# Side-Chain Changes at a Minibinder Interface with dTDP-4-dehydrorhamnose 3,5-epimerase

The target is a bacterial dTDP-4-dehydrorhamnose 3,5-epimerase, and the binder is a 63-residue minibinder.

Target sequence: MKPNPLSLPDLLDSVTKAVTRQAYAARKAIDGVVLDEARVHRGSDGAFAELLRLDEAGDAAGFESFRPVQWNWSVLEAGAVKAWHLHLSQDDLWIVPPTSTVLVGLVDLRRASPTVNESARLALGGGKCHRLWIPRGVAHGVANLGTTPQSLIYAMNQLFRSAADESDEWRLPADHFGAEFWQMDRN

Starting binder, the first parent sequence: MSRYPWTRQEAFEVLDALVAQEGGKYTLEDLEKFPFFKQAAKAQGLDEARRLARAALEEFKRR

Modelled complex:
């Protein structure tokens, strides 16, 4: 006769309030986020990559309905964390050149999303030219975990506005999801 | 418990990207000087951090 499995009520009362089940979380891709690579052509004289092409309507090839209107260059000093950024109507295309390595963090804050509350940590660059499309409602940040300044190039489909009633620049503190989001911690 | 715990794969991917950025020039001793390596060693133990760094160095050699 094969014994039946036990359940929590079959254990002593002093244990059942203390015991926890080991959780193994599987992380899912964040809905609508797109990550790809621009091809890097290398030779004895250096390297070349096409970062982004637009068609006649201004739509970015490879990123459906994305029409960039502003490009920015950002440098992170060693150890810097720039987080958290959130947009309600703006979408971003982040481009990490192959000469840089950054850690990108994402957290899906869209209530109606099938991946709400999902997160990602992405080590981008590192000899590859990564392109990361980030839809509105996904919180995003970037960290330099190396020892030298690192570049990030990004394009936006909305002009930056600084006036409070026009700005789409929303922030959460860098430690909003725990300081350990950016620093490896004991599990 | 962390709300967004680091996975072993995420830690590996950071080290892999750092190795690849410098064209595989780093030795294990070089990688041990990086702030991220020190965080990993503090969080998961020195032996585990070294295993991840060695895996990143080996992966680069395969490419």
């Amino acid at each position: 006769m094969k014994p039946n499995p036990l359940s929590l009520p079959d254990l002593l009362d002093s244990v059942t309030k203390a015991v926890t089940r080991q959780a193994y979380a599987a992380r899912k891709a964040i809905d609508g986020v797109v990550l790809d690579e621009a091809r890097v052509h290398r030779g004895s004289d250096g390297a070349f990559a096409e970062l982004l092409r637009l068609d006649e309507a201004g739509d970015a090839a490879g990123f459906e309905s994305f029409r960039p209107v502003q490009w920015n260059w950002s440098v992170l000093e060693a150890g810097a964390v720039k987080a958290w950024h959130l947009h309600l109507s703006q979408d971003d295309l982040w481009i990490v050149p192959p000469t840089s390595t950054v850690l990108v963090g994402l957290v899906d804050l869209r209530r109606a999303s099938p991946t709400v509350n999902e997160s990602a940590r992405l080590a981008l660059g590192g000899g590859k030219c990564h392109r990361l499309w980030i839809p509105r409602g996904v919180a995003h940040g970037v960290a330099n975990l190396g020892t030298t300044p690192q570049s990030l190039i990004y394009a936006m489909n909305q002009l930056f506005r600084s006036a409070a009633d026009e700005s789409d620049e929303w922030r959460l503190p860098a430690d909003h999801f725990g300081a350990e989001f950016w620093q490896m911690d004991r599990n | 418990m962390s709300r967004y715990p680091w996975t072993r794969q995420e830690a590996f991917e950071v080290l892999d990207a750092l190795v690849a950025q410098e064209g595989g020039k780093y030795t294990l001793e070089d990688l041990e000087k990086f702030p991220f390596f020190k965080q990993a060693a503090k969080a998961q133990g020195l032996d585990e951090a070294r295993r991840l760094a060695r895996a990143a160095l080996e992966e680069f050699k395969r490419r």

Everything below is computed, not measured: the structures are models, and each outcome comes from a structure prediction model's view of the interface, not from an assay.

## The N-terminal loop and the start of helix 1

The first candidate carries R3K/A20G. In the parent sequence, binder R3 sits in the N-terminal loop and lies only loosely near target N117, F177 and E180. Binder A20, on the first helix, just reaches target G126. When R3K/A20G is introduced, predicted binding to the target declines sharply. The model no longer places the binder with confidence, so there are no new contacts to read. Lysine keeps arginine's positive charge, so charge alone does not explain the loss, and the two changes cannot be separated here. The parent sequence stands.

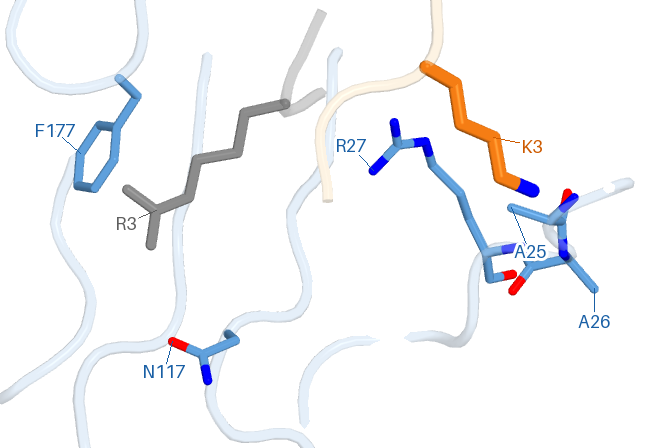
Close-up of R3K laid onto the parent's pose, with the old side chain in gray, the new one in orange and target residues including R27, N117 and F177 in blue. In every panel, a dashed line is a polar contact in that particular model; a bond that most other predictions lack is treated as absent in the text.

The next candidate changes the same loop residue alone: R3I. The arginine's light contacts with target N117, F177 and E180 are the ones at stake. Owing to R3I, the complex is predicted to weaken greatly, again with no dependable placement of the binder. Isoleucine has no charge to offer target E180, which may contribute, though contacts this slight do not account for so large a drop. R3 stays.

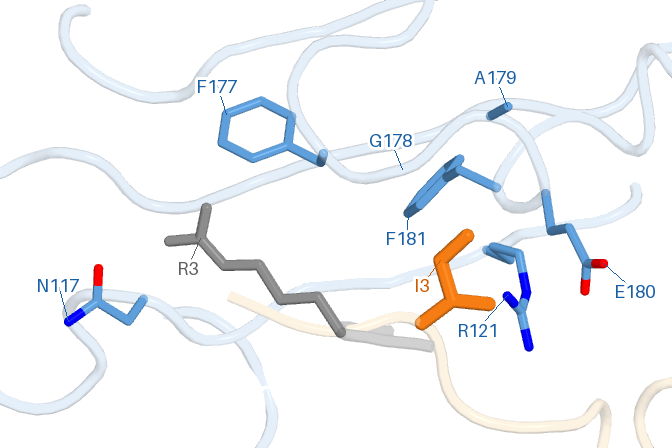
Close-up of R3I near target N117, F177 and E180.

E10K moves to the first helix. Binder E10 lies against target R121 and forms a salt bridge with it. In the E10K variant, the binder's predicted hold on the target is far weaker, and the modelled interface cannot be trusted in detail. The likely reason is simple: lysine puts a positive charge where a negative one had faced an arginine. The parent sequence is kept.

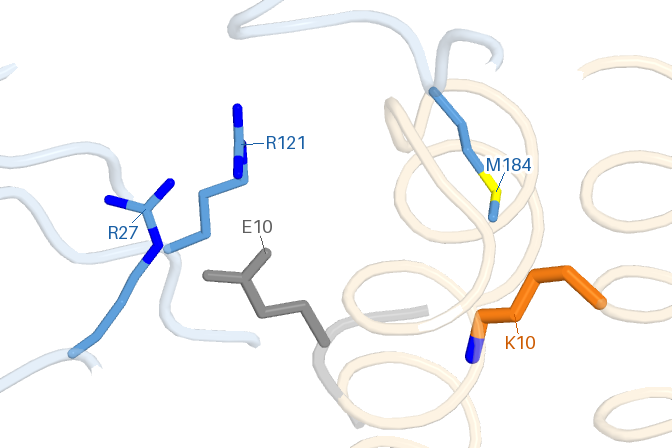
Close-up of E10K laid onto the parent's pose, near target R27, R121 and M184.

E10W/A20D tries an aromatic residue at the same salt-bridge position and, further along the helix, an acid at A20, which has only slight contact with target G126. The E10W/A20D substitution is predicted to reduce affinity for the target by a large margin, and the model settles on no reliable arrangement. Tryptophan cannot replace the charge that E10 offers R121, but A20D may share the blame. Neither change is carried forward.

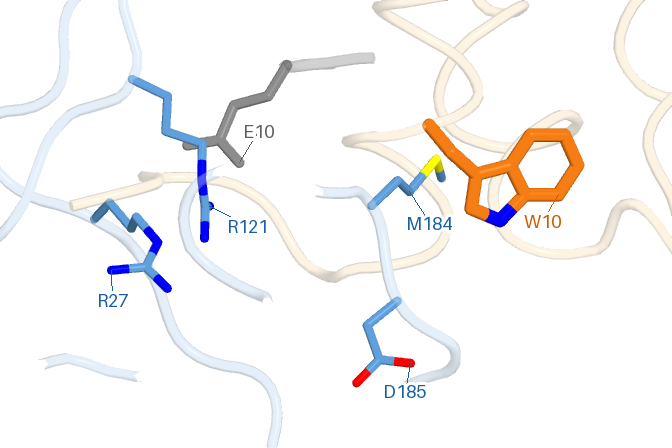
Close-up of E10W laid onto the parent's pose, near target R27, R121, M184 and D185.

## Helix 3, then along helix 1

Q44K is on the third helix. The Q44 side chain rests on target M184 and hydrogen-bonds to the backbone of D185. The Q44K variant of the binder loses a great deal of predicted affinity, and its contacts can no longer be read. A lysine might have been expected to suit the nearby acidic D185, so the contacts do not explain this result. Q44 remains.

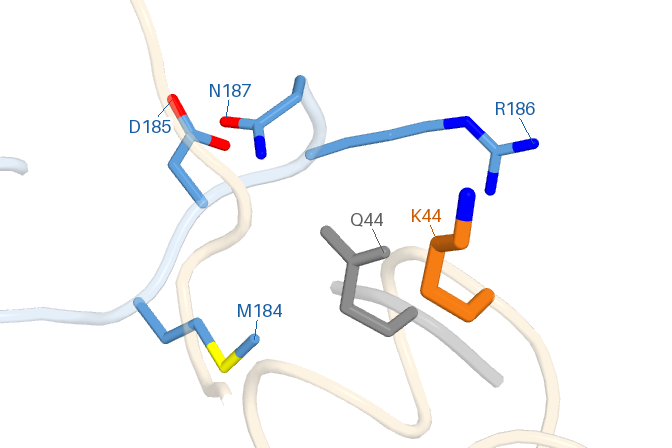
Close-up of Q44K laid onto the parent's pose, near target M184, D185, R186 and N187.

E13D/A20G returns to the first helix. Binder E13 only brushes target A123, and A20 only brushes G126. When E13D/A20G is introduced, predicted binding to the target improves. D13 still lies near A123, and G20 now comes near both G126 and G127. Elsewhere, binder E10 gains a salt bridge with target R27, while Q44 loses its hydrogen bond to the D185 backbone. The added salt bridge may help, but the pair was modelled together, so neither change can claim the gain. Both enter the new parent sequence.

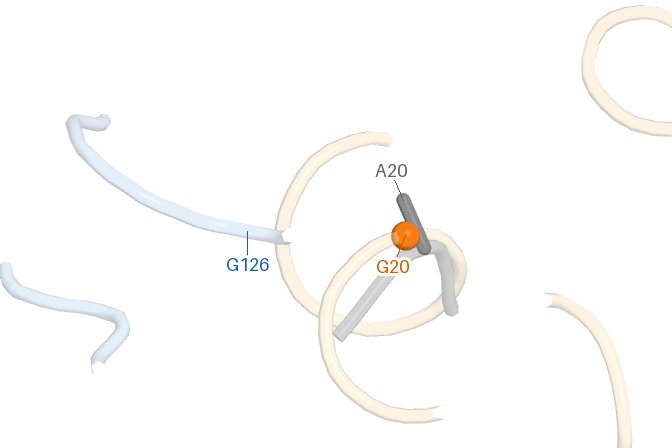
Close-up of A20G beside target G126.

A11V enlarges a small nonpolar residue on the same helix, one that already packs against target M184. Owing to A11V, the complex is predicted to strengthen. V11 keeps the M184 contact, and binder A40 on the third helix now joins it there. The gain comes despite losses: W6 no longer packs on Q183, Q21 no longer packs on T99, and E10 gives up its salt bridge with R27. A plausible reading is that a larger nonpolar side chain suits the methionine better. A11V joins the parent sequence.

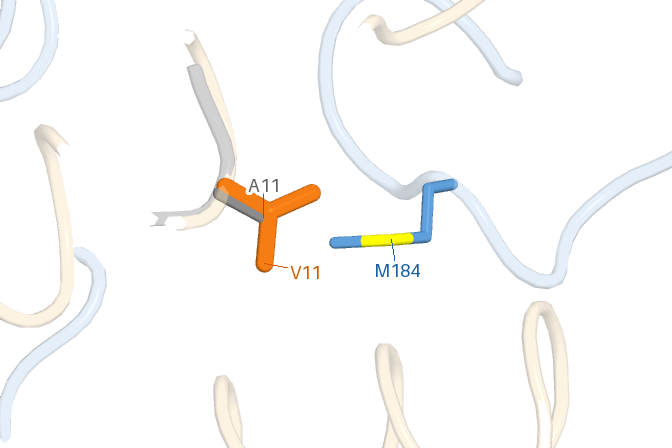
Close-up of A11V against target M184.

F12Y/D13V changes two neighbors on the first helix. F12 has no lasting contact with the target, and D13 lies just beside A123. In the F12Y/D13V variant, the binder's predicted hold on the target is much weaker, with no trustworthy interface left to inspect. The pair adds a polar group at one position and removes a negative charge at the other. Either could matter, and the contacts do not say which. The parent sequence is unchanged.

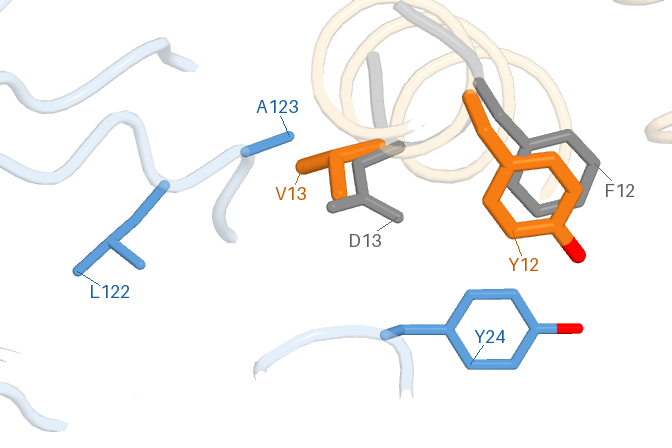
Close-up of F12Y and D13V laid onto the parent's pose, near target Y24, L122 and A123.

## The W6 loop and Q21

W6Y/Q21E alters two contact residues. Binder W6, in the loop before the first helix, packs on target L103, R121 and M184, and its side chain hydrogen-bonds to the backbone of E180 and F181. Q21, on the first helix, hydrogen-bonds to T101. The W6Y/Q21E substitution is predicted to reduce affinity for the target severely, and the binder's placement becomes uncertain. Tyrosine is aromatic but smaller than tryptophan, so it may cover less of this surface. Q21E adds a charge at the same time, so the loss cannot be assigned. Both original residues stay.

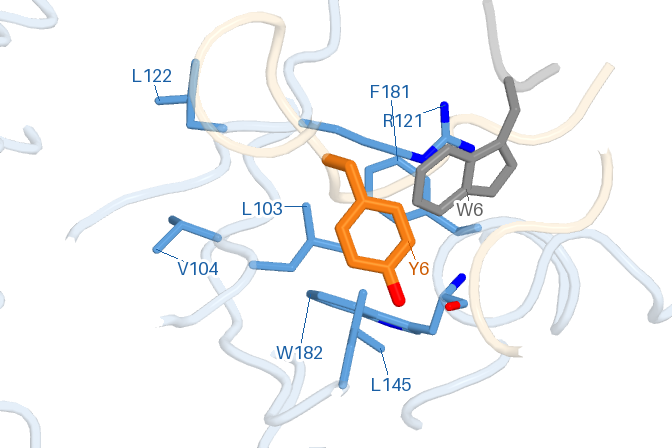
Close-up of W6Y laid onto the parent's pose, near target L103, R121, L145 and F181.

P5A concerns the residue just before W6, whose backbone hydrogen-bonds to target R121. The P5A variant of the binder keeps its predicted affinity, about level with the parent. A5 stays only loosely near R121. Nearby, Y4 loses its hydrogen bond to the N117 backbone while R3 gains one there, an exchange that may explain the even result. With no clear gain, P5A is not carried forward.

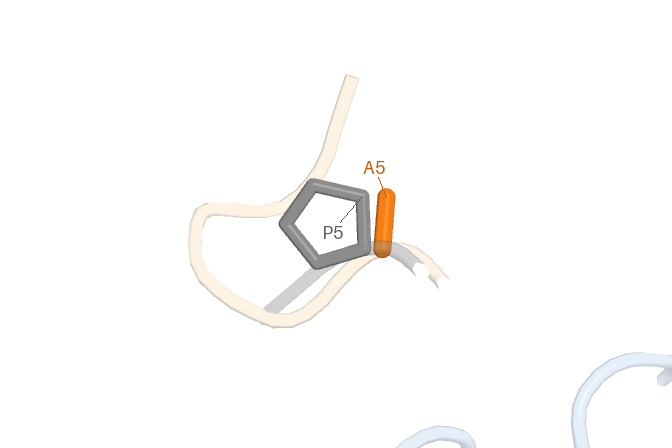
Close-up of P5A, where no target residue is close enough to be drawn.

W6E/T7E places acids at two adjacent loop positions. W6 has the broad contacts already described, while T7 has no lasting contact with the target. When W6E/T7E is introduced, predicted binding to the target collapses, and no reliable interface remains. Glutamate lacks the large aromatic surface that W6 lays over L103 and M184, a likely cause, although T7E's share is unknown. The parent sequence stands.

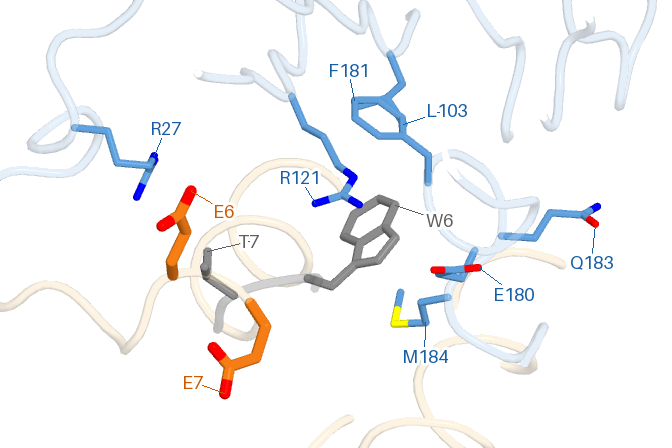
Close-up of W6E and T7E laid onto the parent's pose, near target L103, R121, F181 and M184.

## Helix 3 beside M184 and D185

A40S/A43S changes two alanines on the third helix, both packed on target M184. Owing to A40S/A43S, the complex is predicted to weaken greatly, and the model loses confidence in how the binder sits. Serine is close to alanine in size but polar, which probably suits the methionine less well. The two positions are not separated. Both alanines remain.

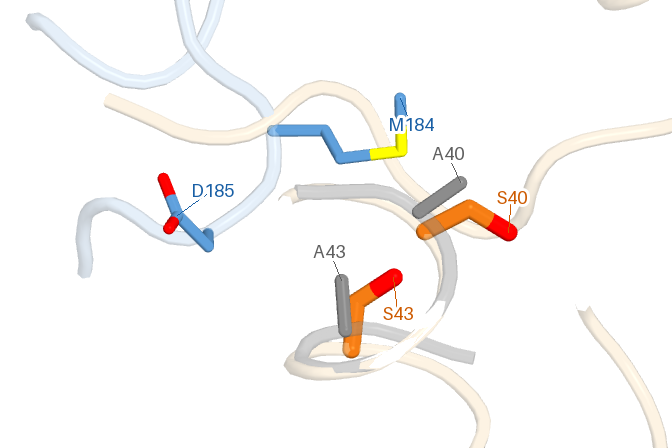
Close-up of A40S and A43S laid onto the parent's pose, near target M184 and D185.

K42R swaps one positive residue for another on the same helix, where K42 packs on target D185. In the K42R variant, the binder's predicted hold on the target is essentially unchanged. R42 still packs on D185 and now forms a salt bridge with it, yet that visible addition brings no clear benefit. Since both residues carry the positive charge, the acid may already have been well served. K42 is retained.

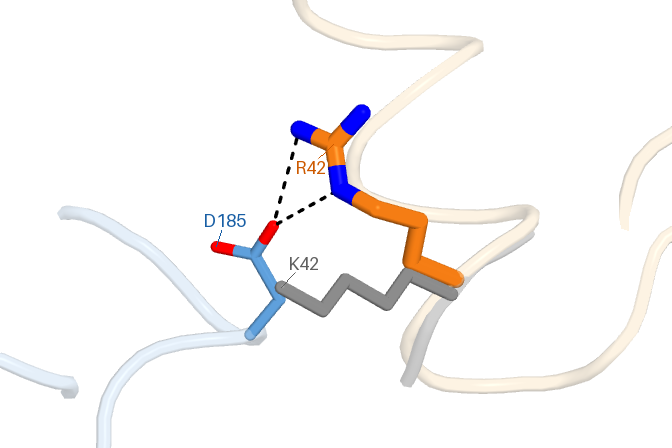
Close-up of K42R beside target D185.

## Helix 1 and the N-terminal loop

E10Y returns to the residue that packs on target R121 and pairs with it in a salt bridge. The E10Y substitution is predicted to reduce affinity for the target drastically, with no confident arrangement of the complex. This single change supports the earlier reading: tyrosine supplies an aromatic ring but not the negative charge facing R121. E10 stays.

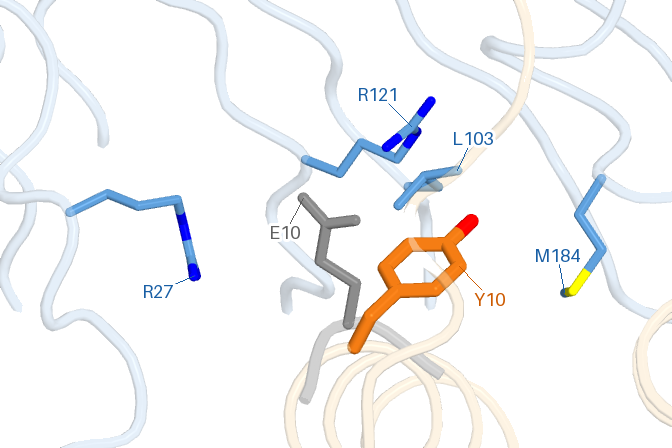
Close-up of E10Y laid onto the parent's pose, near target R27, L103, R121 and M184.

T7L/D13E combines a loop position without lasting target contact and a helix position lying near A123. The T7L/D13E variant of the binder loses much of its predicted affinity, and its interface cannot be read. Glutamate occupied position 13 in the starting binder, so T7L is a reasonable suspect, but it was not modelled alone. Neither change is kept.

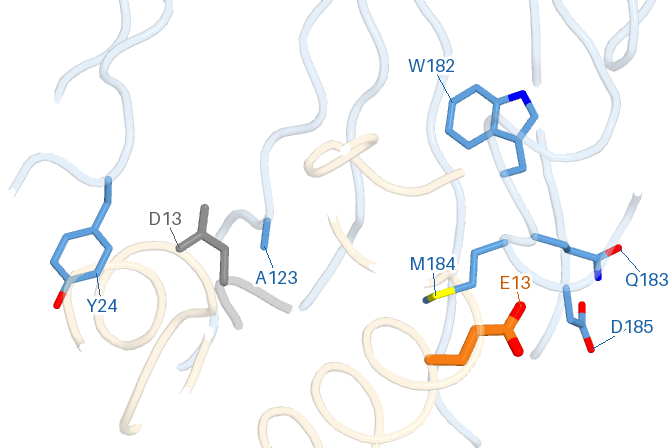
Close-up of D13E laid onto the parent's pose, near target Y24, A123 and M184.

R3H revisits the loop arginine, now only lightly in contact with target E180. When R3H is introduced, predicted binding to the target declines, though less drastically than with the other changes at this position. H3 remains just as lightly placed near E180. Q39 gains packing on M184, but Y4 loses its hydrogen bond to the N117 backbone, which may contribute to the decline. R3 is retained.

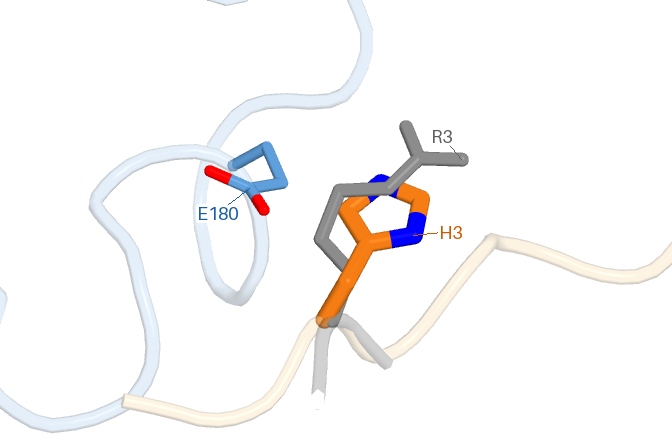
Close-up of R3H near target E180.

L18F enlarges a nonpolar residue on the first helix that only just reaches target T101. Owing to L18F, the complex is predicted to strengthen. F18 now packs on T101, L145 and G146, and nearby Q21 packs on T99 and S100. The larger aromatic side chain probably offers more surface to this part of the target. L18F is carried forward.

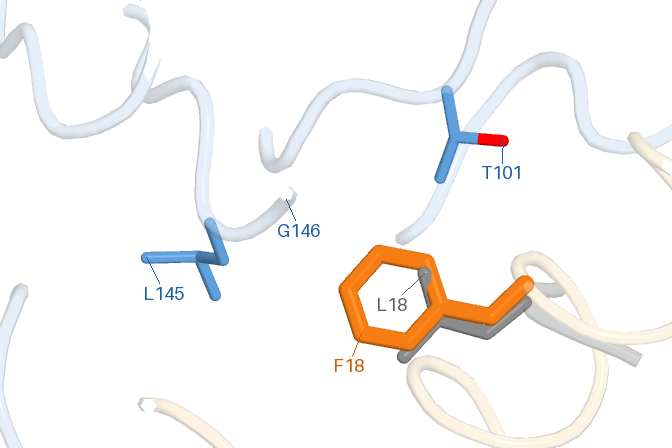
Close-up of L18F against target T101, L145 and G146.

## The complete interface

The overall best design carries E13D, A20G, A11V and L18F, and is predicted to bind far better than the starting binder.

Final binder: MSRYPWTRQEVFDVLDAFVGQEGGKYTLEDLEKFPFFKQAAKAQGLDEARRLARAALEEFKRR

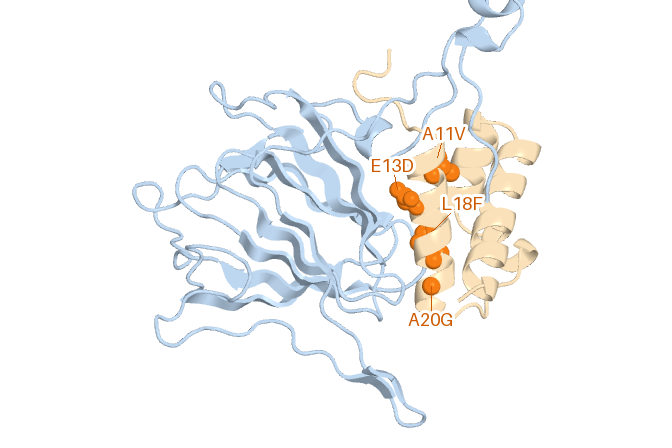
The whole final complex, with the target in pale blue, the binder in pale orange and the side chains that differ from the start as orange spheres.

## What this target wants from a binder

The predictions favor a negative charge facing target R121. Binder E10 supplies it, and lysine, tryptophan and tyrosine there all coincide with large losses, though tryptophan came with a second change. D13 forms a salt bridge with R27 in the final model, but its own value was never isolated.

Around M184, they favor compact nonpolar side chains. V11 improves on alanine, while A40 and A43 appear poor places for serine, at least together. Near T101, L145 and G146, they favor a large aromatic residue such as F18.

W6 is best left as tryptophan: it spans L103, R121 and M184, and both replacements coincide with large losses, though each had a partner. Q21 reaches T99, S100, T101 and Q150 in the final model, and the one candidate that changed it also changed W6, so keeping it is prudent rather than proven. R3 is also best kept, even though its contacts are too slight to explain why.

Some positions look more forgiving. P5 tolerates alanine, and K42 tolerates arginine beside D185. Q44 does not tolerate lysine, for no evident reason. The broader caution is to avoid reversing charge at R121 or putting polar groups against M184, and not to assume that an extra modelled contact means stronger predicted binding.